The target is a putative pre-16S rRNA nuclease from Actinomycetota, possibly just one domain of it. Its sequence: MKIVALDFGSARTGVAVSDATGTIARPLEVVERASSPDGLARVRAIVHEQEAERVVVGLPLTLRGEQGSQALATEEFVRALQDALEVPVESYDERFTTTLAAGAPGTAPEDARAAAHLLDSYLTRMRAR

The site spans helices, strands and connecting loops, mixing acidic, basic and nonpolar side chains. The binder is an antibody Fv, numbered sequentially along its heavy and light chains. It starts as: VH: EVKLLESGPGLVQPSQTLSLTCTVSGFSLTDHSVSWVRQPPGKGLEWIAAIRYKGSKYYNSALKSRLSINRDTSKSQVFLKMNSLQTEDTAIYFCTRIGGGRALKYWGPGTMVTVSS VL: DIQMTQSPPSLSASLGDKVTITCQASQDISDHLAWYQQKPGKAPRQLIRYADRLALGTPSRFSGSGSGRDFSFSISNVASEDIASYYCLQFYDRYTFGAGTKLEIK

Backbone model:
Amino acid sequence: MKIVALDFGSARTGVAVSDATGTIARPLEVVERASSPDGLARVRAIVHEQEAERVVVGLPLTLRGEQGSQALATEEFVRALQDALEVPVESYDERFTTTLAAGAPGTAPEDARAAAHLLDSYLTRMRAR
Amino acid sequence: EVKLLESGPGLVQPSQTLSLTCTVSGFSLTDHSVSWVRQPPGKGLEWIAAIRYKGSKYYNSALKSRLSINRDTSKSQVFLKMNSLQTEDTAIYFCTRIGGGRALKYWGPGTMVTVSS
Amino acid sequence: DIQMTQSPPSLSASLGDKVTITCQASQDISDHLAWYQQKPGKAPRQLIRYADRLALGTPSRFSGSGSGRDFSFSISNVASEDIASYYCLQFYDRYTFGAGTKLEIK
Repeated sequence: MKIVALDFGSARTGVAVSDATGTIARPLEVVERASSPDGLARVRAIVHEQEAERVVVGLPLTLRGEQGSQALATEEFVRALQDALEVPVESYDERFTTTLAAGAPGTAPEDARAAAHLLDSYLTRMRAR
Repeated sequence: EVKLLESGPGLVQPSQTLSLTCTVSGFSLTDHSVSWVRQPPGKGLEWIAAIRYKGSKYYNSALKSRLSINRDTSKSQVFLKMNSLQTEDTAIYFCTRIGGGRALKYWGPGTMVTVSS
Repeated sequence: DIQMTQSPPSLSASLGDKVTITCQASQDISDHLAWYQQKPGKAPRQLIRYADRLALGTPSRFSGSGSGRDFSFSISNVASEDIASYYCLQFYDRYTFGAGTKLEIK
């Protein structure tokens, strides 16, 4: 299962993708203003080009599990993606792992590397189930 | 306007192969995914198979060994084949388009298939 | 495969009643559940998507709720046009319909 992960930020959103087996995460790119019409169109284009079967968006809850303003903005973004995409879109609680599996290192933008760490955590958790 | 229309043989005998066609209009098969769902008379809905806009194929696990889904994008047609028919395969067969939110939003009227000797 | 347990299999209601139908998934499916209405002799119609979001053209007396494994669908102020069968559909991994609920008006 090929999966795209998004580390949402209102100004900059990191994008990572898994391999076709859903085992290895790699950073892909950064989408600017992902919740804008142009940003949503770019995310949809990425999902189409990568042939992703699922999209995962990191949900930044507080340590006590409460939704702050960033978590609420992220949920609104998730709903917008759910309307725009033909693939399942889910949020993933970033607190589910205390150790991110290594993402692809190198010259990738920091935001895209953060999305790769998020995706690696998601893939590890899905395999353990 | 999105439209889907099923066509098939109506009556078939046990052990034969079912061939169904879904003809679509108002969208391109290269942009949207299509699914097949069946309903035995007086019973519930059962998802059968889907083909995605880039050609990836998905099947109901219980039926997978008997199923083949294909398409001809230039003719706007999706095909379903089911081998080794049994009387339990008697059902109305629908084709649907997968829409935004991954819901089965657009449905054809269905075609009745009766498997009887 | 993901199994869906829908209950009750049938309901009898008076006009103006509120009715509730439930679906339980065999695993966590997040909010990836839809609800369909099927009238006799017709193709199913989408009413609710992503557990609680009304599809375009769905009257506001229909509602859905739930996440994870447990989901509910309700019709408030049941009307005669609501005579139909109702199905949940999980779309987290492929597709699985619930067994359905037949609503009759007495």

All structures and outcomes here are computed, not measured. Each step mutates the best design so far, the incumbent, and is compared with it.

Q: Does light D31→K give better predicted affinity than the starting design has?

A: Yes, better, and it becomes the incumbent. In CDR-L1, aspartate hydrogen-bonds to target Q82, whereas lysine has no steady partner. Heavy S33 and R102 gain hydrogen bonds to target E86, while others to target Q82, V89 and E90 vanish. A positive charge may suit this acid-rich surface, though no direct contact shows it.

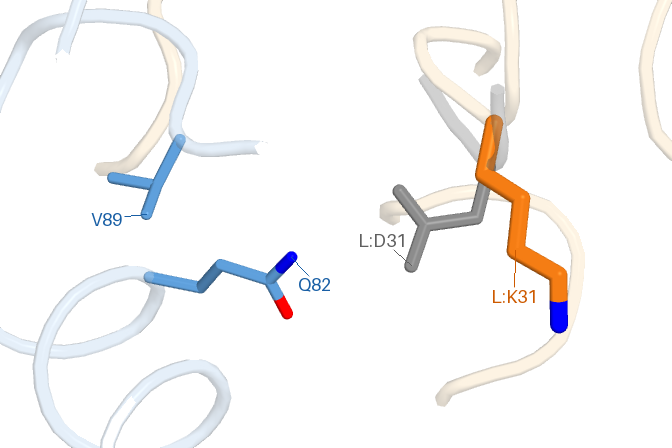
Light D31→K near target Q82 and V89, with the old side chain gray, the new one orange and target residues blue. The close-ups each come from a single predicted structure, whose polar contacts are dashed; the text goes by what most predictions agree on, which may be fewer bonds.

Q: Is heavy R102→F predicted to improve on the incumbent?

A: No, it is a large step backward. This CDR-H3 arginine rests against target V87 and P88 and bonds backbone to backbone with E86. With phenylalanine, no reliable complex emerges. A rigid ring may crowd the loop's close approach.

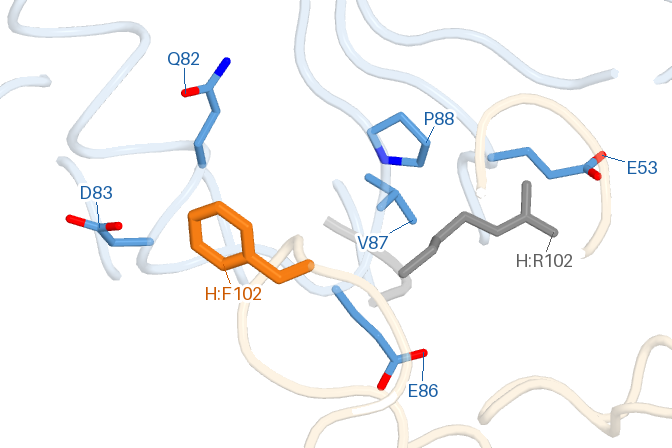
Heavy R102→F, overlaid on the earlier pose, with target E86, V87 and P88.

Q: Should I expect light S30→L to boost binding?

A: No, expect about the same. Serine in CDR-L1 only grazes target E90, and leucine merely brushes E90 and R129. This edge position seems to offer a greasy side chain little to bury. Serine stays.

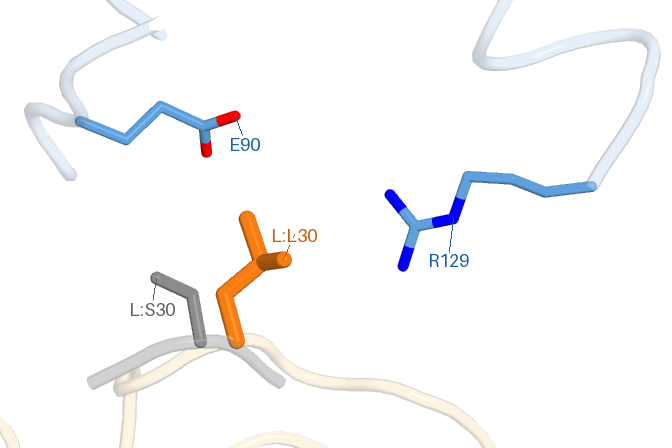
Light S30→L with target E90 and R129.

Q: Does heavy G101→D raise predicted affinity?

A: No, it is far poorer. The CDR-H3 glycine makes a backbone hydrogen bond with target L85, and aspartate leaves the complex without a convincing arrangement. There is probably little room for a side chain where the two backbones meet.

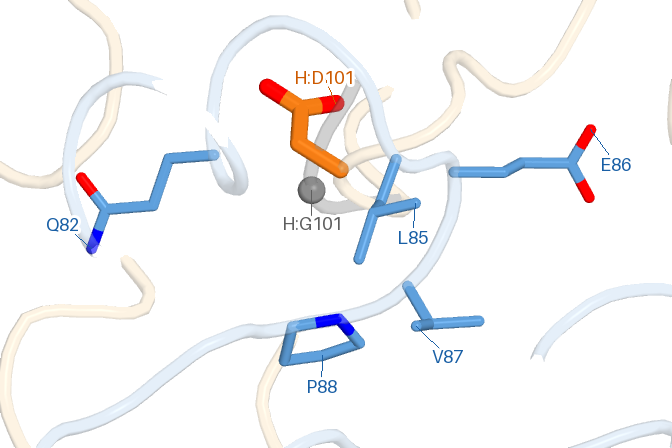
Heavy G101→D, overlaid on the earlier pose, with target Q82, L85 and E86.

Q: Is light Y92→F a predicted improvement?

A: No, it is roughly equal, so tyrosine remains. Removing the hydroxyl in CDR-L3 costs hydrogen bonds to target R54 and R129, but the backbone bond and packing with R54 survive. Those appear to matter more than the hydroxyl.

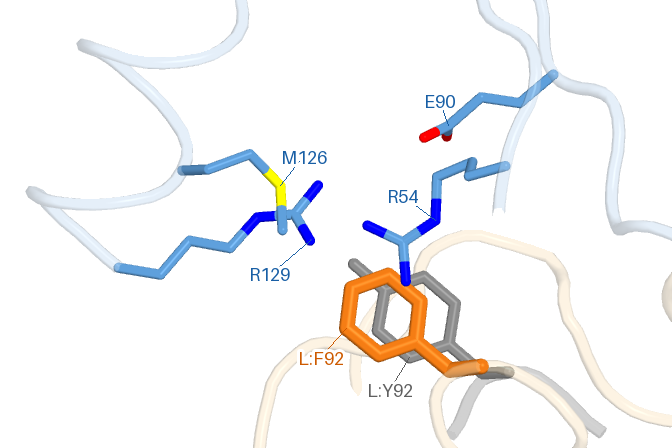
Light Y92→F with target R54 and R129.

Q: Should I expect a boost from light Y50→P?

A: No, expect a steep decline. The CDR-L2 tyrosine lies against target Q82 and hydrogen-bonds to the backbone of V89. The proline variant cannot be placed with confidence, plausibly because it supplies neither the aromatic face nor the hydroxyl.

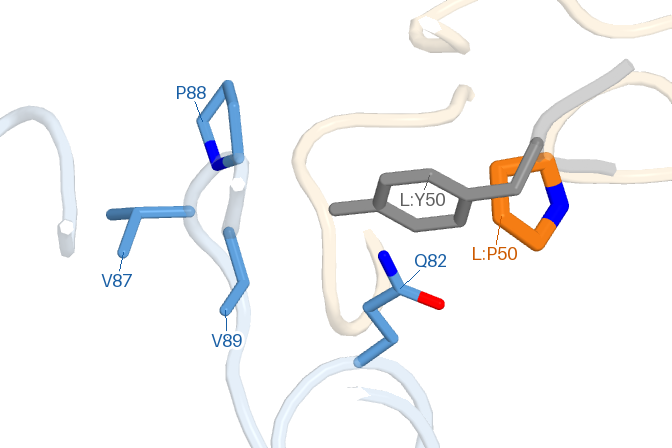
Light Y50→P, overlaid on the earlier pose, with target Q82 and V89.

Q: Does light Y50→K give better predicted affinity?

A: No, far poorer, with no dependable binding geometry. Lysine can donate hydrogen bonds, but its flexible, charged chain seems a poor substitute for a flat ring held between target Q82 and V89.

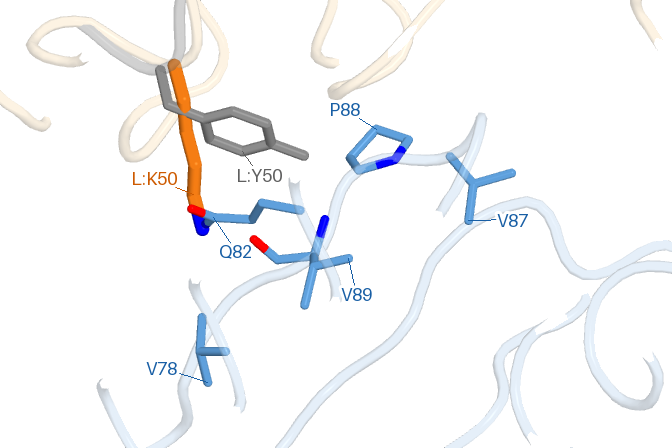
Light Y50→K, overlaid on the earlier pose, with target Q82 and V89.

Q: Is heavy Y53→R predicted to be an improvement?

A: No, it is a major setback. Tyrosine in CDR-H2 leans on target H48 and hydrogen-bonds to the backbone of V47. Arginine leaves the docking uncertain, perhaps because another long, positive side chain sits badly between heavy R52 and K54.

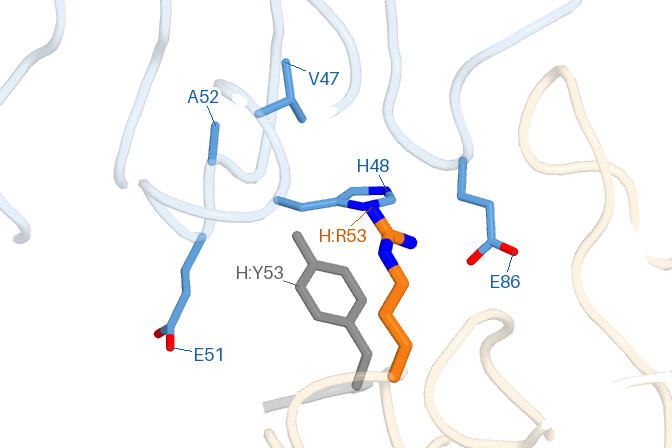
Heavy Y53→R with target V47 and H48.

Q: Should I expect heavy Y58→E to boost binding?

A: No, expect a sharp decline. This CDR-H2 tyrosine hydrogen-bonds to target E53, and the glutamate variant finds no trustworthy placement. Replacing a donor with an acid likely turns attraction into repulsion.

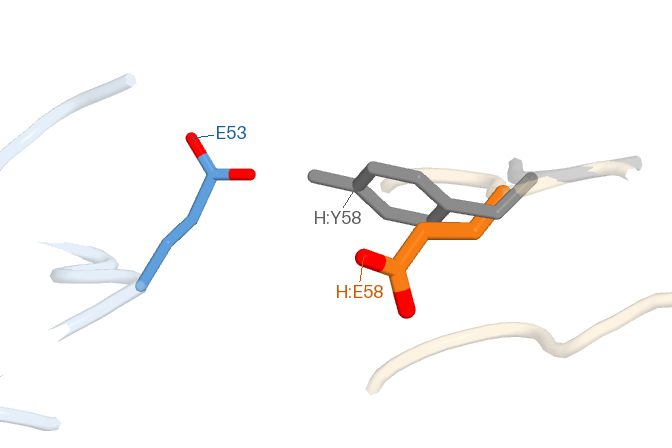
Heavy Y58→E with target E53.

Q: Does light Y50→W improve predicted affinity?

A: No, it is far poorer, and the model settles on no clear complex. Tryptophan is aromatic but wider, with its donor in a different place. The fit against target Q82 and V89 apparently depends on tyrosine's particular shape.

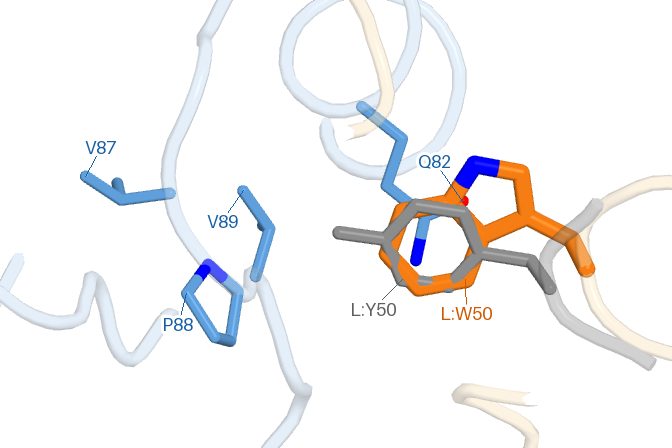
Light Y50→W with target Q82 and V89.

Q: Is heavy R102→G predicted to beat the incumbent?

A: Yes, it is an improvement and takes over. Glycine gives up the packing against target V87 and P88 but keeps the backbone bond with E86. Heavy H32 now nestles against target E86, and heavy G101 regains a backbone bond with Q82. Set beside the phenylalanine result, this suggests that the backbone does the work and bulk gets in its way.

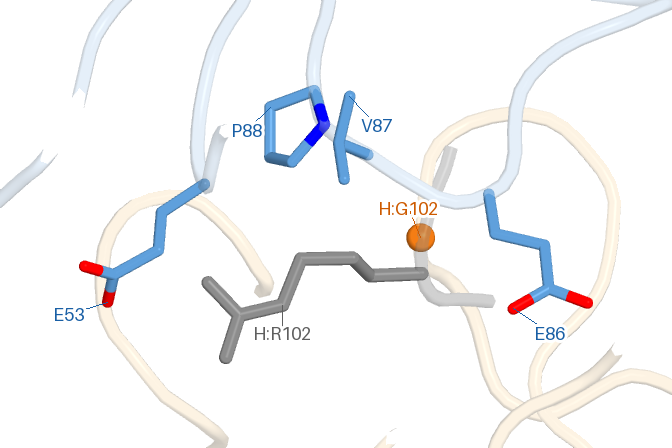
Heavy R102→G with target E86, V87 and P88.

Q: Should I expect a boost from heavy R52→D?

A: No, expect a large decline. The CDR-H2 arginine hydrogen-bonds to the backbone of target E51 and A52, while aspartate yields no credible arrangement. It is shorter, lacks arginine's donors and is probably repelled by target E51 and E53.

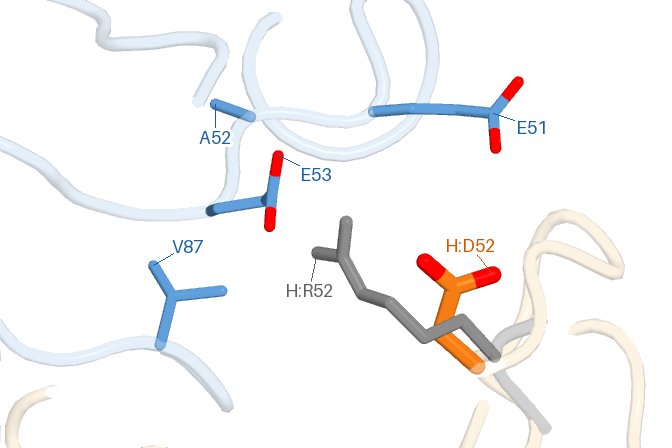
Heavy R52→D, overlaid on the earlier pose, with target E51, A52 and E53.

Q: Does light F91→Y give better predicted affinity?

A: Yes, better, making it the new incumbent. Either ring in CDR-L3 only skims target P88, and light H32 loses its packing against target E90. The contacts do not explain the gain.

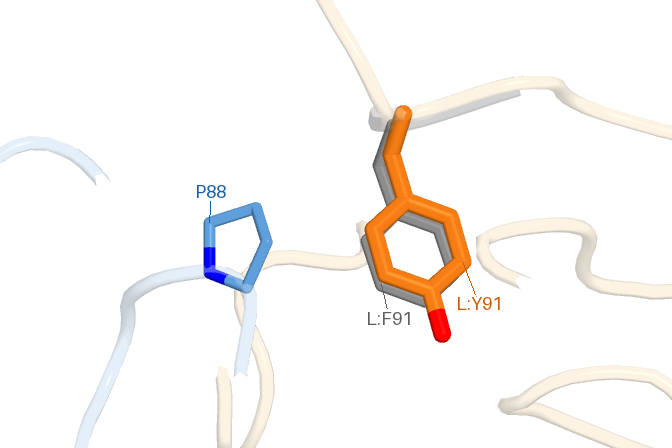
Light F91→Y with target P88.

Q: Is heavy Y53→Q a predicted improvement?

A: No, it is roughly equal, and tyrosine is retained. Glutamine rests on target H48 as tyrosine does, and heavy R52 adds packing against target E53. A ring seems optional here, since a neutral polar side chain serves where arginine does not.

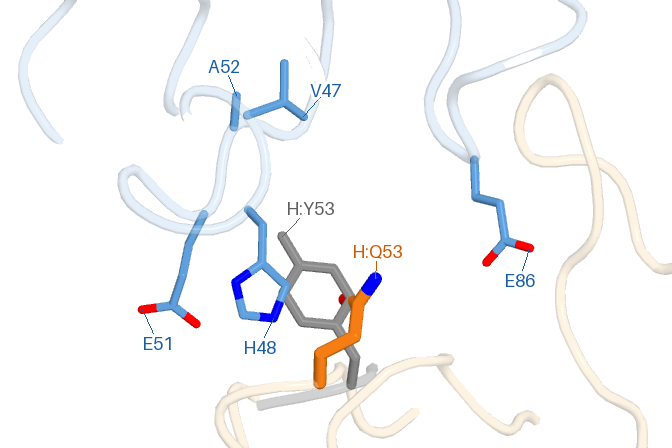
Heavy Y53→Q with target H48.

Q: Should I expect light Y95→R to boost binding?

A: No, expect a decline. Neither residue at this CDR-L3 position holds a steady contact with the target. Heavy S33 and G102 gain hydrogen bonds to target E86, but heavy R97 loses its salt bridge to it. The harm is probably indirect, through rearranged loops around that glutamate.

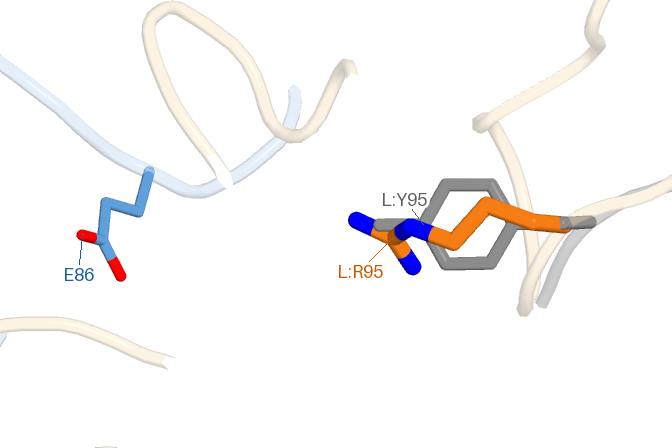
Light Y95→R with target E86.

Q: Does heavy G101→N give better predicted affinity?

A: No, far poorer. Glycine bonds to the backbones of target Q82 and L85, whereas asparagine leaves the binding mode unresolved. Since this neutral residue fares as badly as aspartate, space or backbone shape is a likelier obstacle than charge.

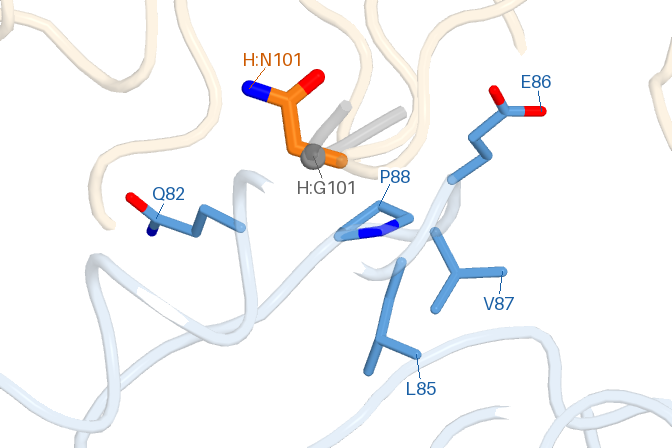
Heavy G101→N, overlaid on the earlier pose, with target Q82 and L85.

The best design carries light D31→K + heavy R102→G + light F91→Y. It is predicted to bind far better than the start, with a confidently modelled interface. Its sequence: VH: EVKLLESGPGLVQPSQTLSLTCTVSGFSLTDHSVSWVRQPPGKGLEWIAAIRYKGSKYYNSALKSRLSINRDTSKSQVFLKMNSLQTEDTAIYFCTRIGGGGALKYWGPGTMVTVSS VL: DIQMTQSPPSLSASLGDKVTITCQASQDISKHLAWYQQKPGKAPRQLIRYADRLALGTPSRFSGSGSGRDFSFSISNVASEDIASYYCLQYYDRYTFGAGTKLEIK

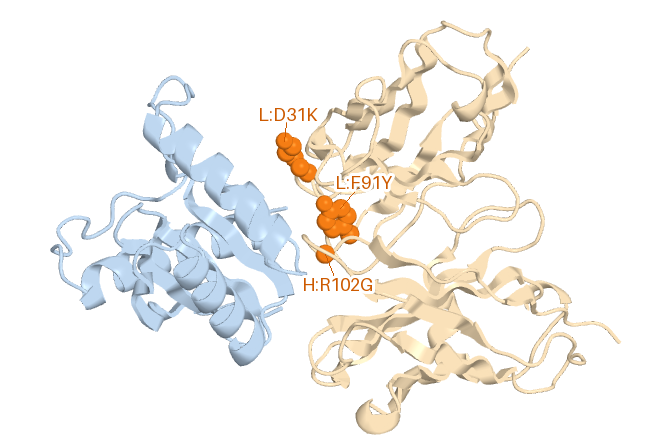
The final complex, with the target pale blue, the binder pale orange and side chains that differ from the start as orange spheres.

Against this target, the predictions favor a CDR-H3 that meets the Q82 to E86 stretch closely, with glycine at heavy 101 and 102. Around it, heavy H32, R97 and I98 give target E86 a hydrogen bond, a salt bridge and packing. They also favor donors in CDR-H2, with heavy R52 facing the backbone of target A52 and heavy Y58 facing E53. Against target H48, heavy 53 accepts tyrosine or glutamine.

On the light chain, they favor tyrosine at 50 against target Q82 and either tyrosine or phenylalanine at 92 against target R54. Lysine at 31 and tyrosine at 91 help without any firm contact of their own. Light R49 and R53 pair with target D83, and light D28 with target R129, though no step tests these salt bridges.

The predictions disfavor side chains at heavy 101, phenylalanine at heavy 102, acids at heavy 52 or 58, arginine at heavy 53 or light 95, and every replacement tried for light Y50.